# A Helical Minibinder at the Surface of a RelE/ParE Toxin

The starting design is a 90-residue minibinder with three helices, and it has no convincingly predicted way of sitting on its target, a type II toxin-antitoxin system RelE/ParE family toxin from Bacillaceae. All structures and outcomes here come from computation, with no assay behind them.

Target: MKVEWTETASNKLSEIKSELYSEQETAEYKVQLILEIEKTILQTGCLFPSRNYKNRNYVKVKPNIISYKYYPNKEIYLIVAFQHQRQNKRY

Starting design: NEEISDEEFKEIKKTILKLAKEVRELIKEIKKGPKKHHKSKLGKRLKRIRKLIRKLKKLLKNVNVPQFKMYMELLSEMFKSAEKRWKAIA

Each mutant is made from the running best, initially the starting design, and compared with it. Changes always refer to binder residues.

## Helices 1 and 3

What happens to predicted binding with Met70Ser/Tyr71Lys is that it goes down. Two large, largely nonpolar side chains in helix 3 give way to a small polar one and a charged one. This may remove surface useful for burial, but neither design docks reliably, so contacts cannot explain the result. The starting design stays.

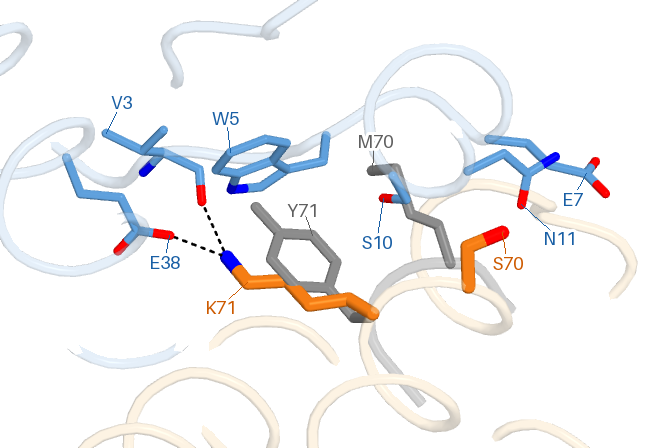
Met70Ser/Tyr71Lys near target Trp5, Ser10 and Glu38, with the old binder laid onto the new pose, old side chains gray, new ones orange and target residues blue. Only one of the repeated predictions is pictured each time, with dashes for its possible hydrogen bonds; only those that persist from model to model count as bonds in the text.

The short version for Lys10Phe/Lys13Arg: likely much better binding. A defined complex appears where there was none. From helix 1, Phe10 rests against target Lys2, and Arg13 forms a salt bridge with target Glu38. An aromatic ring can cover the hydrocarbon stem of a lysine, while arginine offers a carboxylate a broad, charged hydrogen-bonding group. Either change or both could be responsible, and the pair becomes the running best.

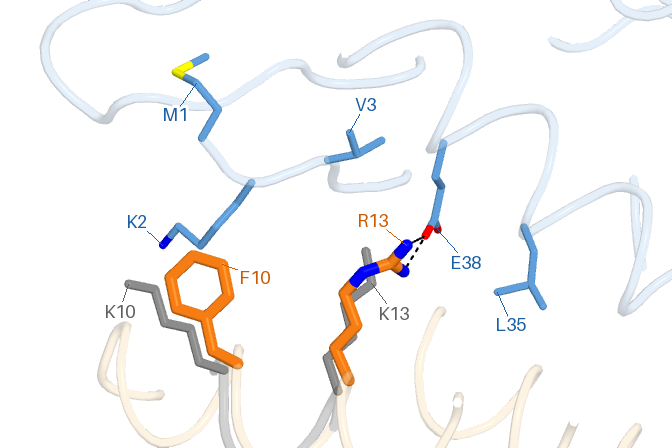
Lys10Phe/Lys13Arg, with target Lys2, Val3 and Glu38.

For Leu17Lys/Met78Leu/Arg85Leu, the computed verdict is a loss. Lys17 in helix 1 still meets target Leu35, but brings a charge to a nonpolar partner. In helix 3, Leu78 keeps methionine's contacts with target Ala27 and Glu28 but misses Val31, and position 85 gives up a glancing touch on target Gln24. Helix 1 contacts also shift, with Phe10 leaving target Lys2. The cost cannot be assigned to one change, and none is kept.

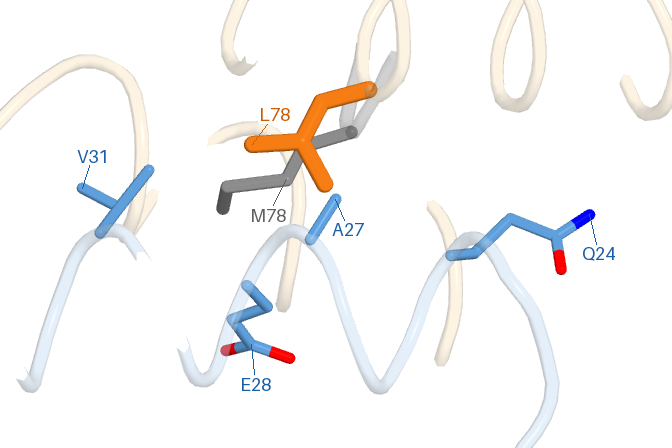
Met78Leu, with target Ala27, Glu28 and Val31.

Under Phe9Tyr/Phe10Asn, the predicted affinity moves sharply downward. In the running best, both helix 1 phenylalanines lie against target Lys2, and Phe9 also reaches target Glu4. The mutant has no dependable placement. Making this aromatic patch more polar plausibly weakens its hold on the target's strand, though the two changes are not separated here.

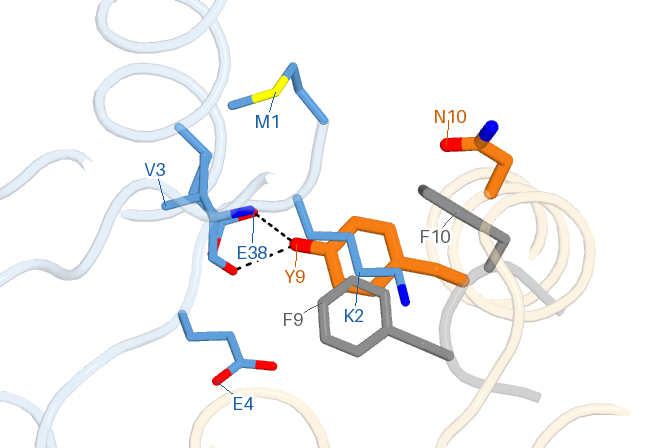
Phe9Tyr/Phe10Asn, with target Lys2, Val3 and Glu4.

## Helix 3 and its neighbours

With Pro66Tyr, predicted binding stays about where it is. Pro66 in helix 3 touches target Glu7. Tyrosine keeps that contact, extends to target Ser10 and Asn11, and hydrogen-bonds to the latter. There is evidently room for a larger ring, but the added contacts bring no clear advantage, and proline stays.

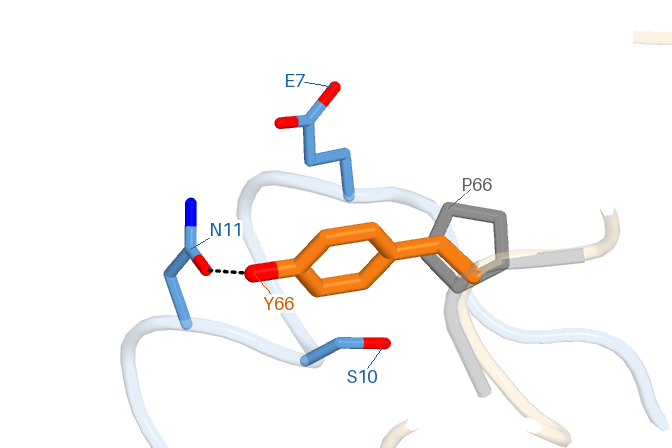
Pro66Tyr, with target Glu7, Ser10 and Asn11.

In brief, Gln67Leu likely binds much worse. Gln67 in helix 3 hydrogen-bonds to the backbone of target Val3 and Trp5 while lying against target Glu4 and Trp5. With leucine, the complex is no longer well defined. Leucine has similar bulk but no amide, so the likely cause is that it cannot satisfy the exposed backbone of the target's strand.

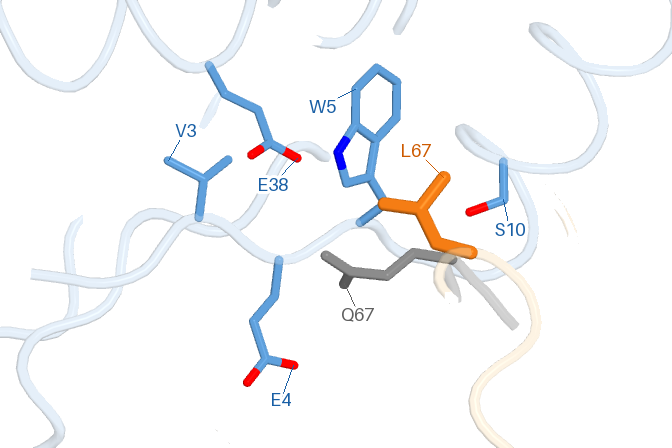
Gln67Leu, with target Val3, Glu4 and Trp5.

The computed verdict on Leu74Asn is a large gain. Leu74 in helix 3 contacts target Ala27, Lys30 and Val31, and asparagine keeps only the first two. Elsewhere, binder Met70 gains target Trp5, and binder Gln67 lets go of target Glu4. A compact polar residue may suit the neighbourhood of the target lysine or let the helix settle differently, although no new hydrogen bond accounts for the effect. Asn74 joins the running best.

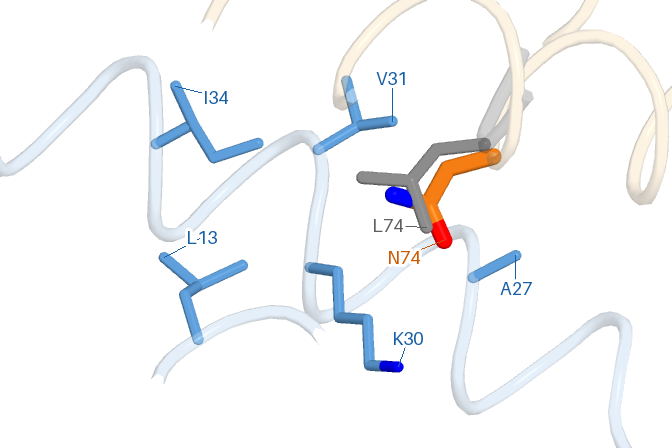
Leu74Asn, with target Ala27, Lys30 and Val31.

Under Arg24Leu/Ser81Lys, the modelled affinity falls steeply. Arg24 in helix 1 lies against target Gln32, and Ser81 in helix 3 against target Gln24. The mutant cannot be placed with confidence. Leucine may be a poor neighbour for a polar amide, or lysine may be too long for the space serine occupies.

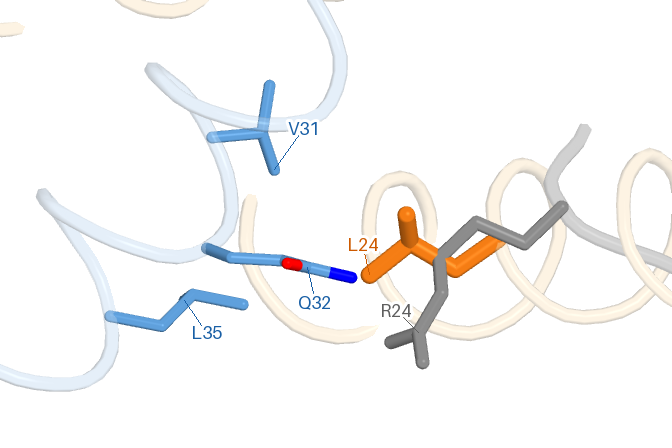
Arg24Leu, with target Val31, Gln32 and Leu35.

What Pro66Gln does to predicted binding is lower it greatly. Proline here only grazes target Trp5, Thr6, Glu7 and Ser10. Glutamine settles against target Glu7 and Ser10 and hydrogen-bonds to target Asn11, much as tyrosine does. The contacts therefore do not explain why one replacement is tolerated and the other is costly. Perhaps the site prefers a ring to a flexible polar chain.

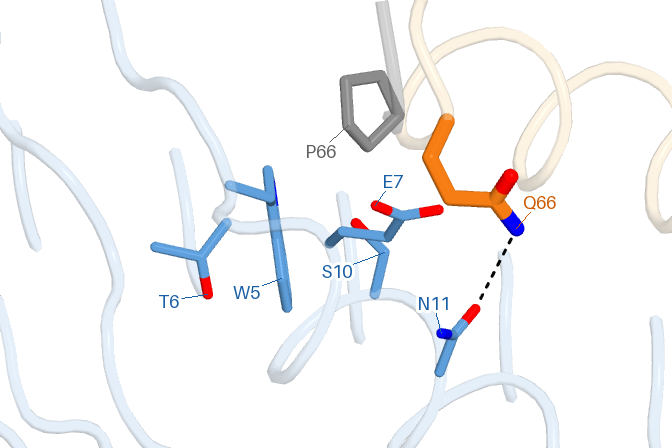
Pro66Gln, with target Trp5, Glu7, Ser10 and Asn11.

## The target's helical face and the rim

The short account of Lys18Arg/Ser40Gly/Tyr71Phe is likely better binding. Positions 18 in helix 1 and 40 in helix 2 have no lasting contact with the target, before or after. In helix 3, Tyr71 contacts target Ile34, Leu35 and Glu38, hydrogen-bonding to the glutamate. Phe71 gives up Glu38 and adds target Val31, so its partners are all nonpolar. Binder Asp6 also comes near the like charge of target Glu75.

Better hydrophobic seating of the ring is a reasonable explanation, but the other changes could act indirectly. All three are carried forward.

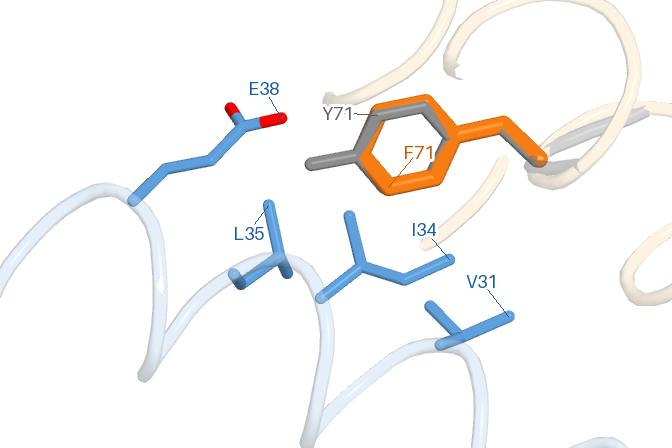
Tyr71Phe, with target Val31, Ile34, Leu35 and Glu38.

For Pro66Gln on this new running best, the computed verdict is a large loss. Proline now rests on target Trp5 and Glu7, whereas the glutamine mutant has no reliable docking position. The penalty thus holds in a second background, consistent with a ring being better suited beside the tryptophan.

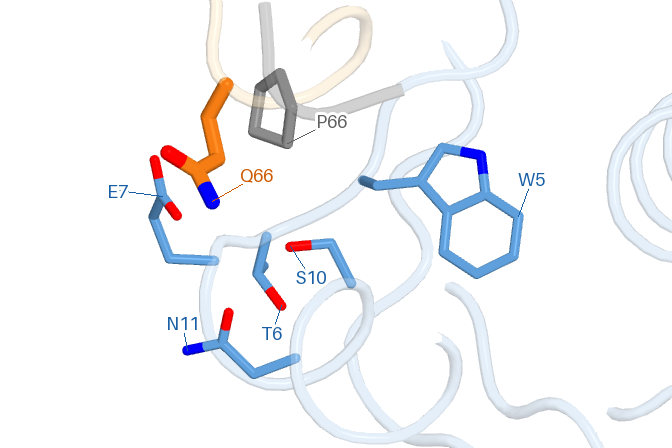
Pro66Gln, with the mutant laid onto the earlier design's pose beside target Trp5, Glu7 and Ser10.

Under Asp6Met/Arg85Leu, the expected affinity moves far downward. Asp6 in helix 1 touches target Lys2 and forms a salt bridge with it, despite the nearby negative charge of target Glu75. Met6 holds no steady contact, and position 85 has none with either side chain. The missing ion pair is the most visible explanation, but Arg85Leu also appears in an earlier losing mutant and may contribute.

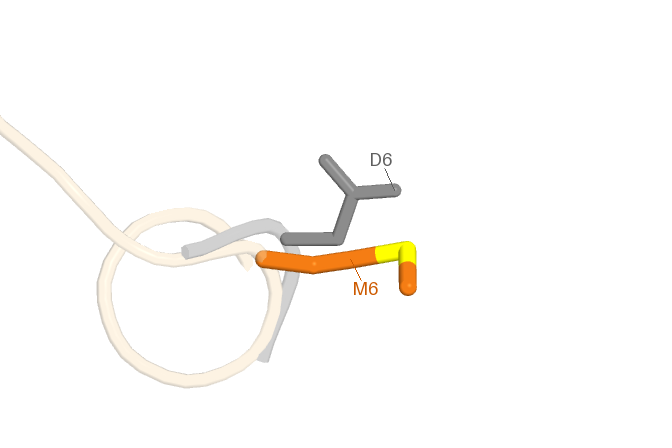
Asp6Met, with the old binder laid onto the new pose and no target residue close enough to be drawn.

What happens with Met78Leu alone is that predicted binding drops a long way. Leucine retains methionine's partners, target Ala27 and Glu28, and even adds target Gln24. Elsewhere, however, binder Ile27 loses target Gln24, and binder Asp6 no longer packs against target Lys2. The branched side chain may seat helix 3 less well than flexible, unbranched methionine, with effects that spread to helix 1.

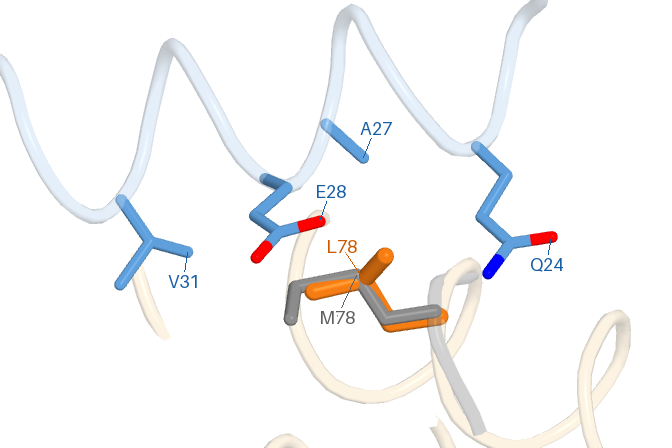
Met78Leu, with target Gln24, Ala27 and Glu28.

## The strand edge and the flanking contacts

In short, Ile27His/Gln67Asn/Ser81Thr likely binds much worse. In the running best, Ile27 of helix 1 and Ser81 both touch target Gln24, while Gln67 hydrogen-bonds to the backbone of target Val3 and rests on target Trp5. The mutant lacks a trustworthy pose. Asparagine keeps the amide but is a methylene shorter and may not reach the strand. The changes beside target Gln24 could also be costly.

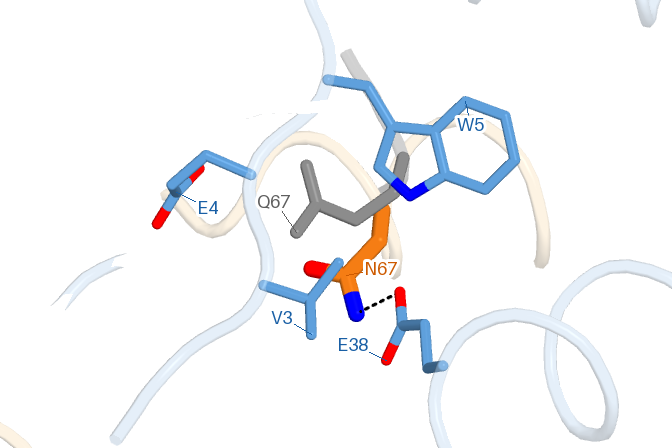
Gln67Asn, with target Val3, Glu4 and Trp5.

The computed verdict on Phe9Tyr alone is a loss. Tyrosine keeps the ring's contact with target Lys2 and adds a hydrogen bond to the backbone of target Val3, while binder Asp6 stops packing against target Lys2. The new bond may not repay the cost of taking the hydroxyl out of water and adjusting its neighbours. Phenylalanine stays.

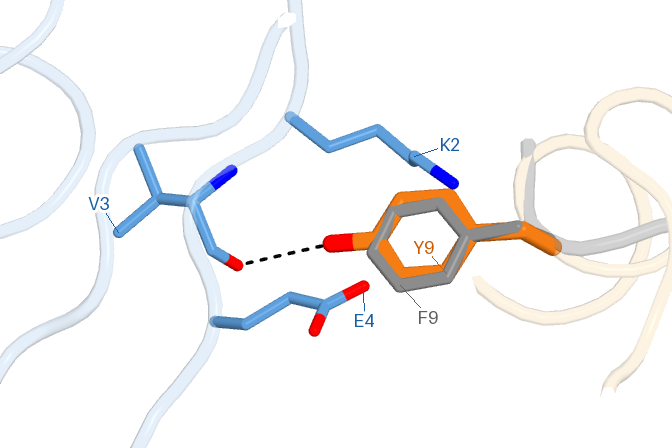
Phe9Tyr, with target Lys2, Val3 and Glu4.

Under His37Lys/Pro66Gln, the predicted affinity moves strongly downward. His37 lies in a binder loop with no persistent target contact, while Pro66 sits against target Trp5 and Glu7. The mutant's placement becomes uncertain. Pro66Gln alone has the same effect, so the loop change provides no evident rescue.

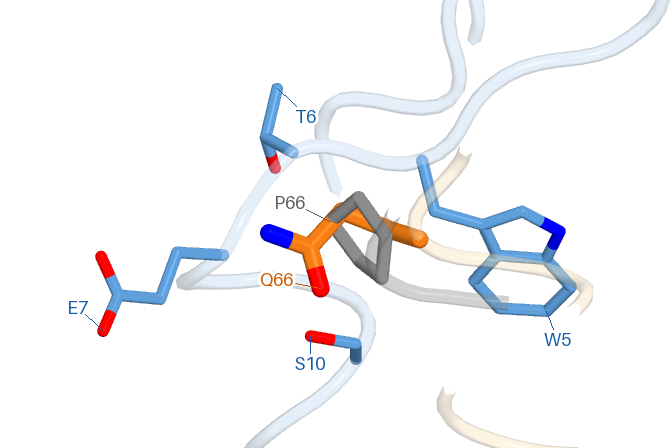
Pro66Gln, with target Trp5, Thr6, Glu7 and Ser10.

With Leu17Arg/Asn74Lys, expected binding goes down heavily. Leu17 contacts target Leu35, Asn74 contacts target Ala27 and Lys30, and no well-defined complex survives their replacement. Arginine brings charge to a hydrophobic contact, as lysine does in the earlier mutant at position 17. Lys74 would also place a long, positive side chain near target Lys30. Either mismatch could contribute.

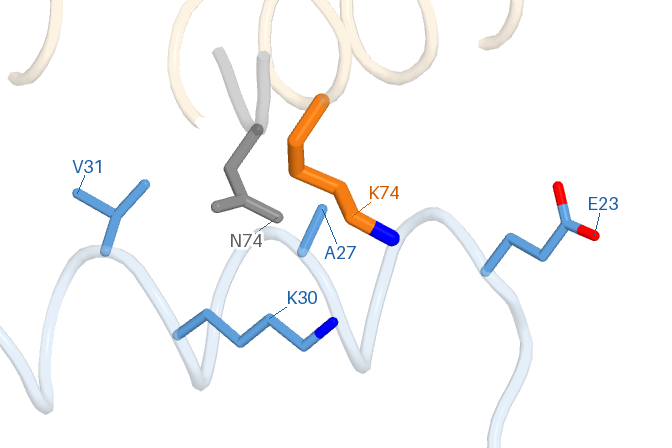
Asn74Lys, with the mutant laid onto the earlier design's pose beside target Ala27, Lys30 and Val31.

The short version for Arg24Lys/Gln67Thr/Arg85Lys: likely much worse binding. Arg24 only brushes target Glu28 and Gln32, Arg85 has no stable partner, and both replacements preserve charge. Threonine, by contrast, lacks the reach and amide with which Gln67 bonds to the backbone of target Val3. The mutant does not dock convincingly. Position 67 is the natural suspect, given the result with leucine, though it is not isolated here.

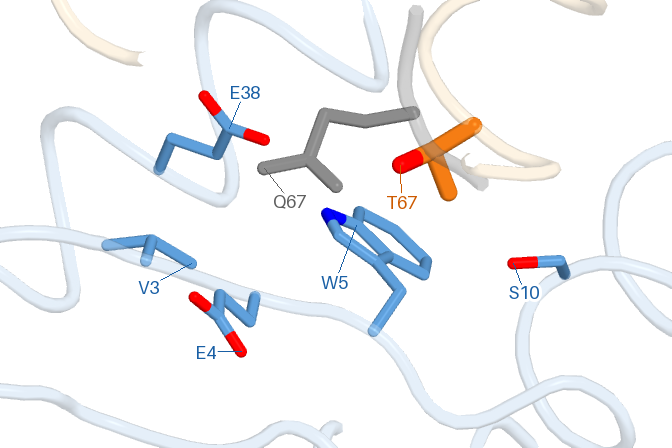
Gln67Thr, with target Val3, Glu4 and Trp5.

## The whole interface

The overall best design carries Lys10Phe/Lys13Arg/Lys18Arg/Ser40Gly/Tyr71Phe/Leu74Asn. It is predicted to bind far better than the starting design, through a confidently modelled interface.

Final design: NEEISDEEFFEIRKTILRLAKEVRELIKEIKKGPKKHHKGKLGKRLKRIRKLIRKLKKLLKNVNVPQFKMFMENLSEMFKSAEKRWKAIA

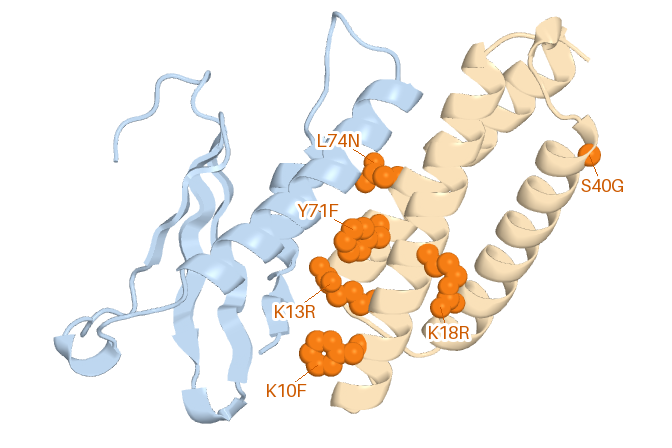
The whole final complex, with the target pale blue, the binder pale orange and side chains that differ from the start shown as orange spheres.

The predictions favor a nonpolar centre on the target's helices. Binder Met70 covers target Trp5, Ser10, Leu13 and Ile34, and Phe71 covers target Val31, Ile34 and Leu35. Binder Leu17 and Leu75 add contacts with target Leu35 and Val31, respectively. Beside this centre, compact, neutral Asn74 is favored over leucine next to target Lys30, and unbranched Met78 over leucine at target Ala27 and Glu28. Binder Ile27 and Ser81 flank target Gln24, though neither is tested alone.

At the target's strand, the predictions favor the long amide of Gln67 for backbone hydrogen bonding, with proline beside it at position 66, where tyrosine is also tolerated. The favored helix 1 presents Phe9, Phe10 and acidic Asp6 to target Lys2, and basic Arg13 to target Glu38. The separate contributions of Asp6, Phe10 and Arg13 remain unresolved.

The clearest changes to avoid, by these predictions, are glutamine at 66, leucine at 67 or 78, and tyrosine at 9. Combined mutants also caution against positive charge at 17 or 74 and shorter side chains at 67. On this surface, an added hydrogen bond or contact is not enough to improve predicted binding, and the fit of the surrounding interface appears to matter more.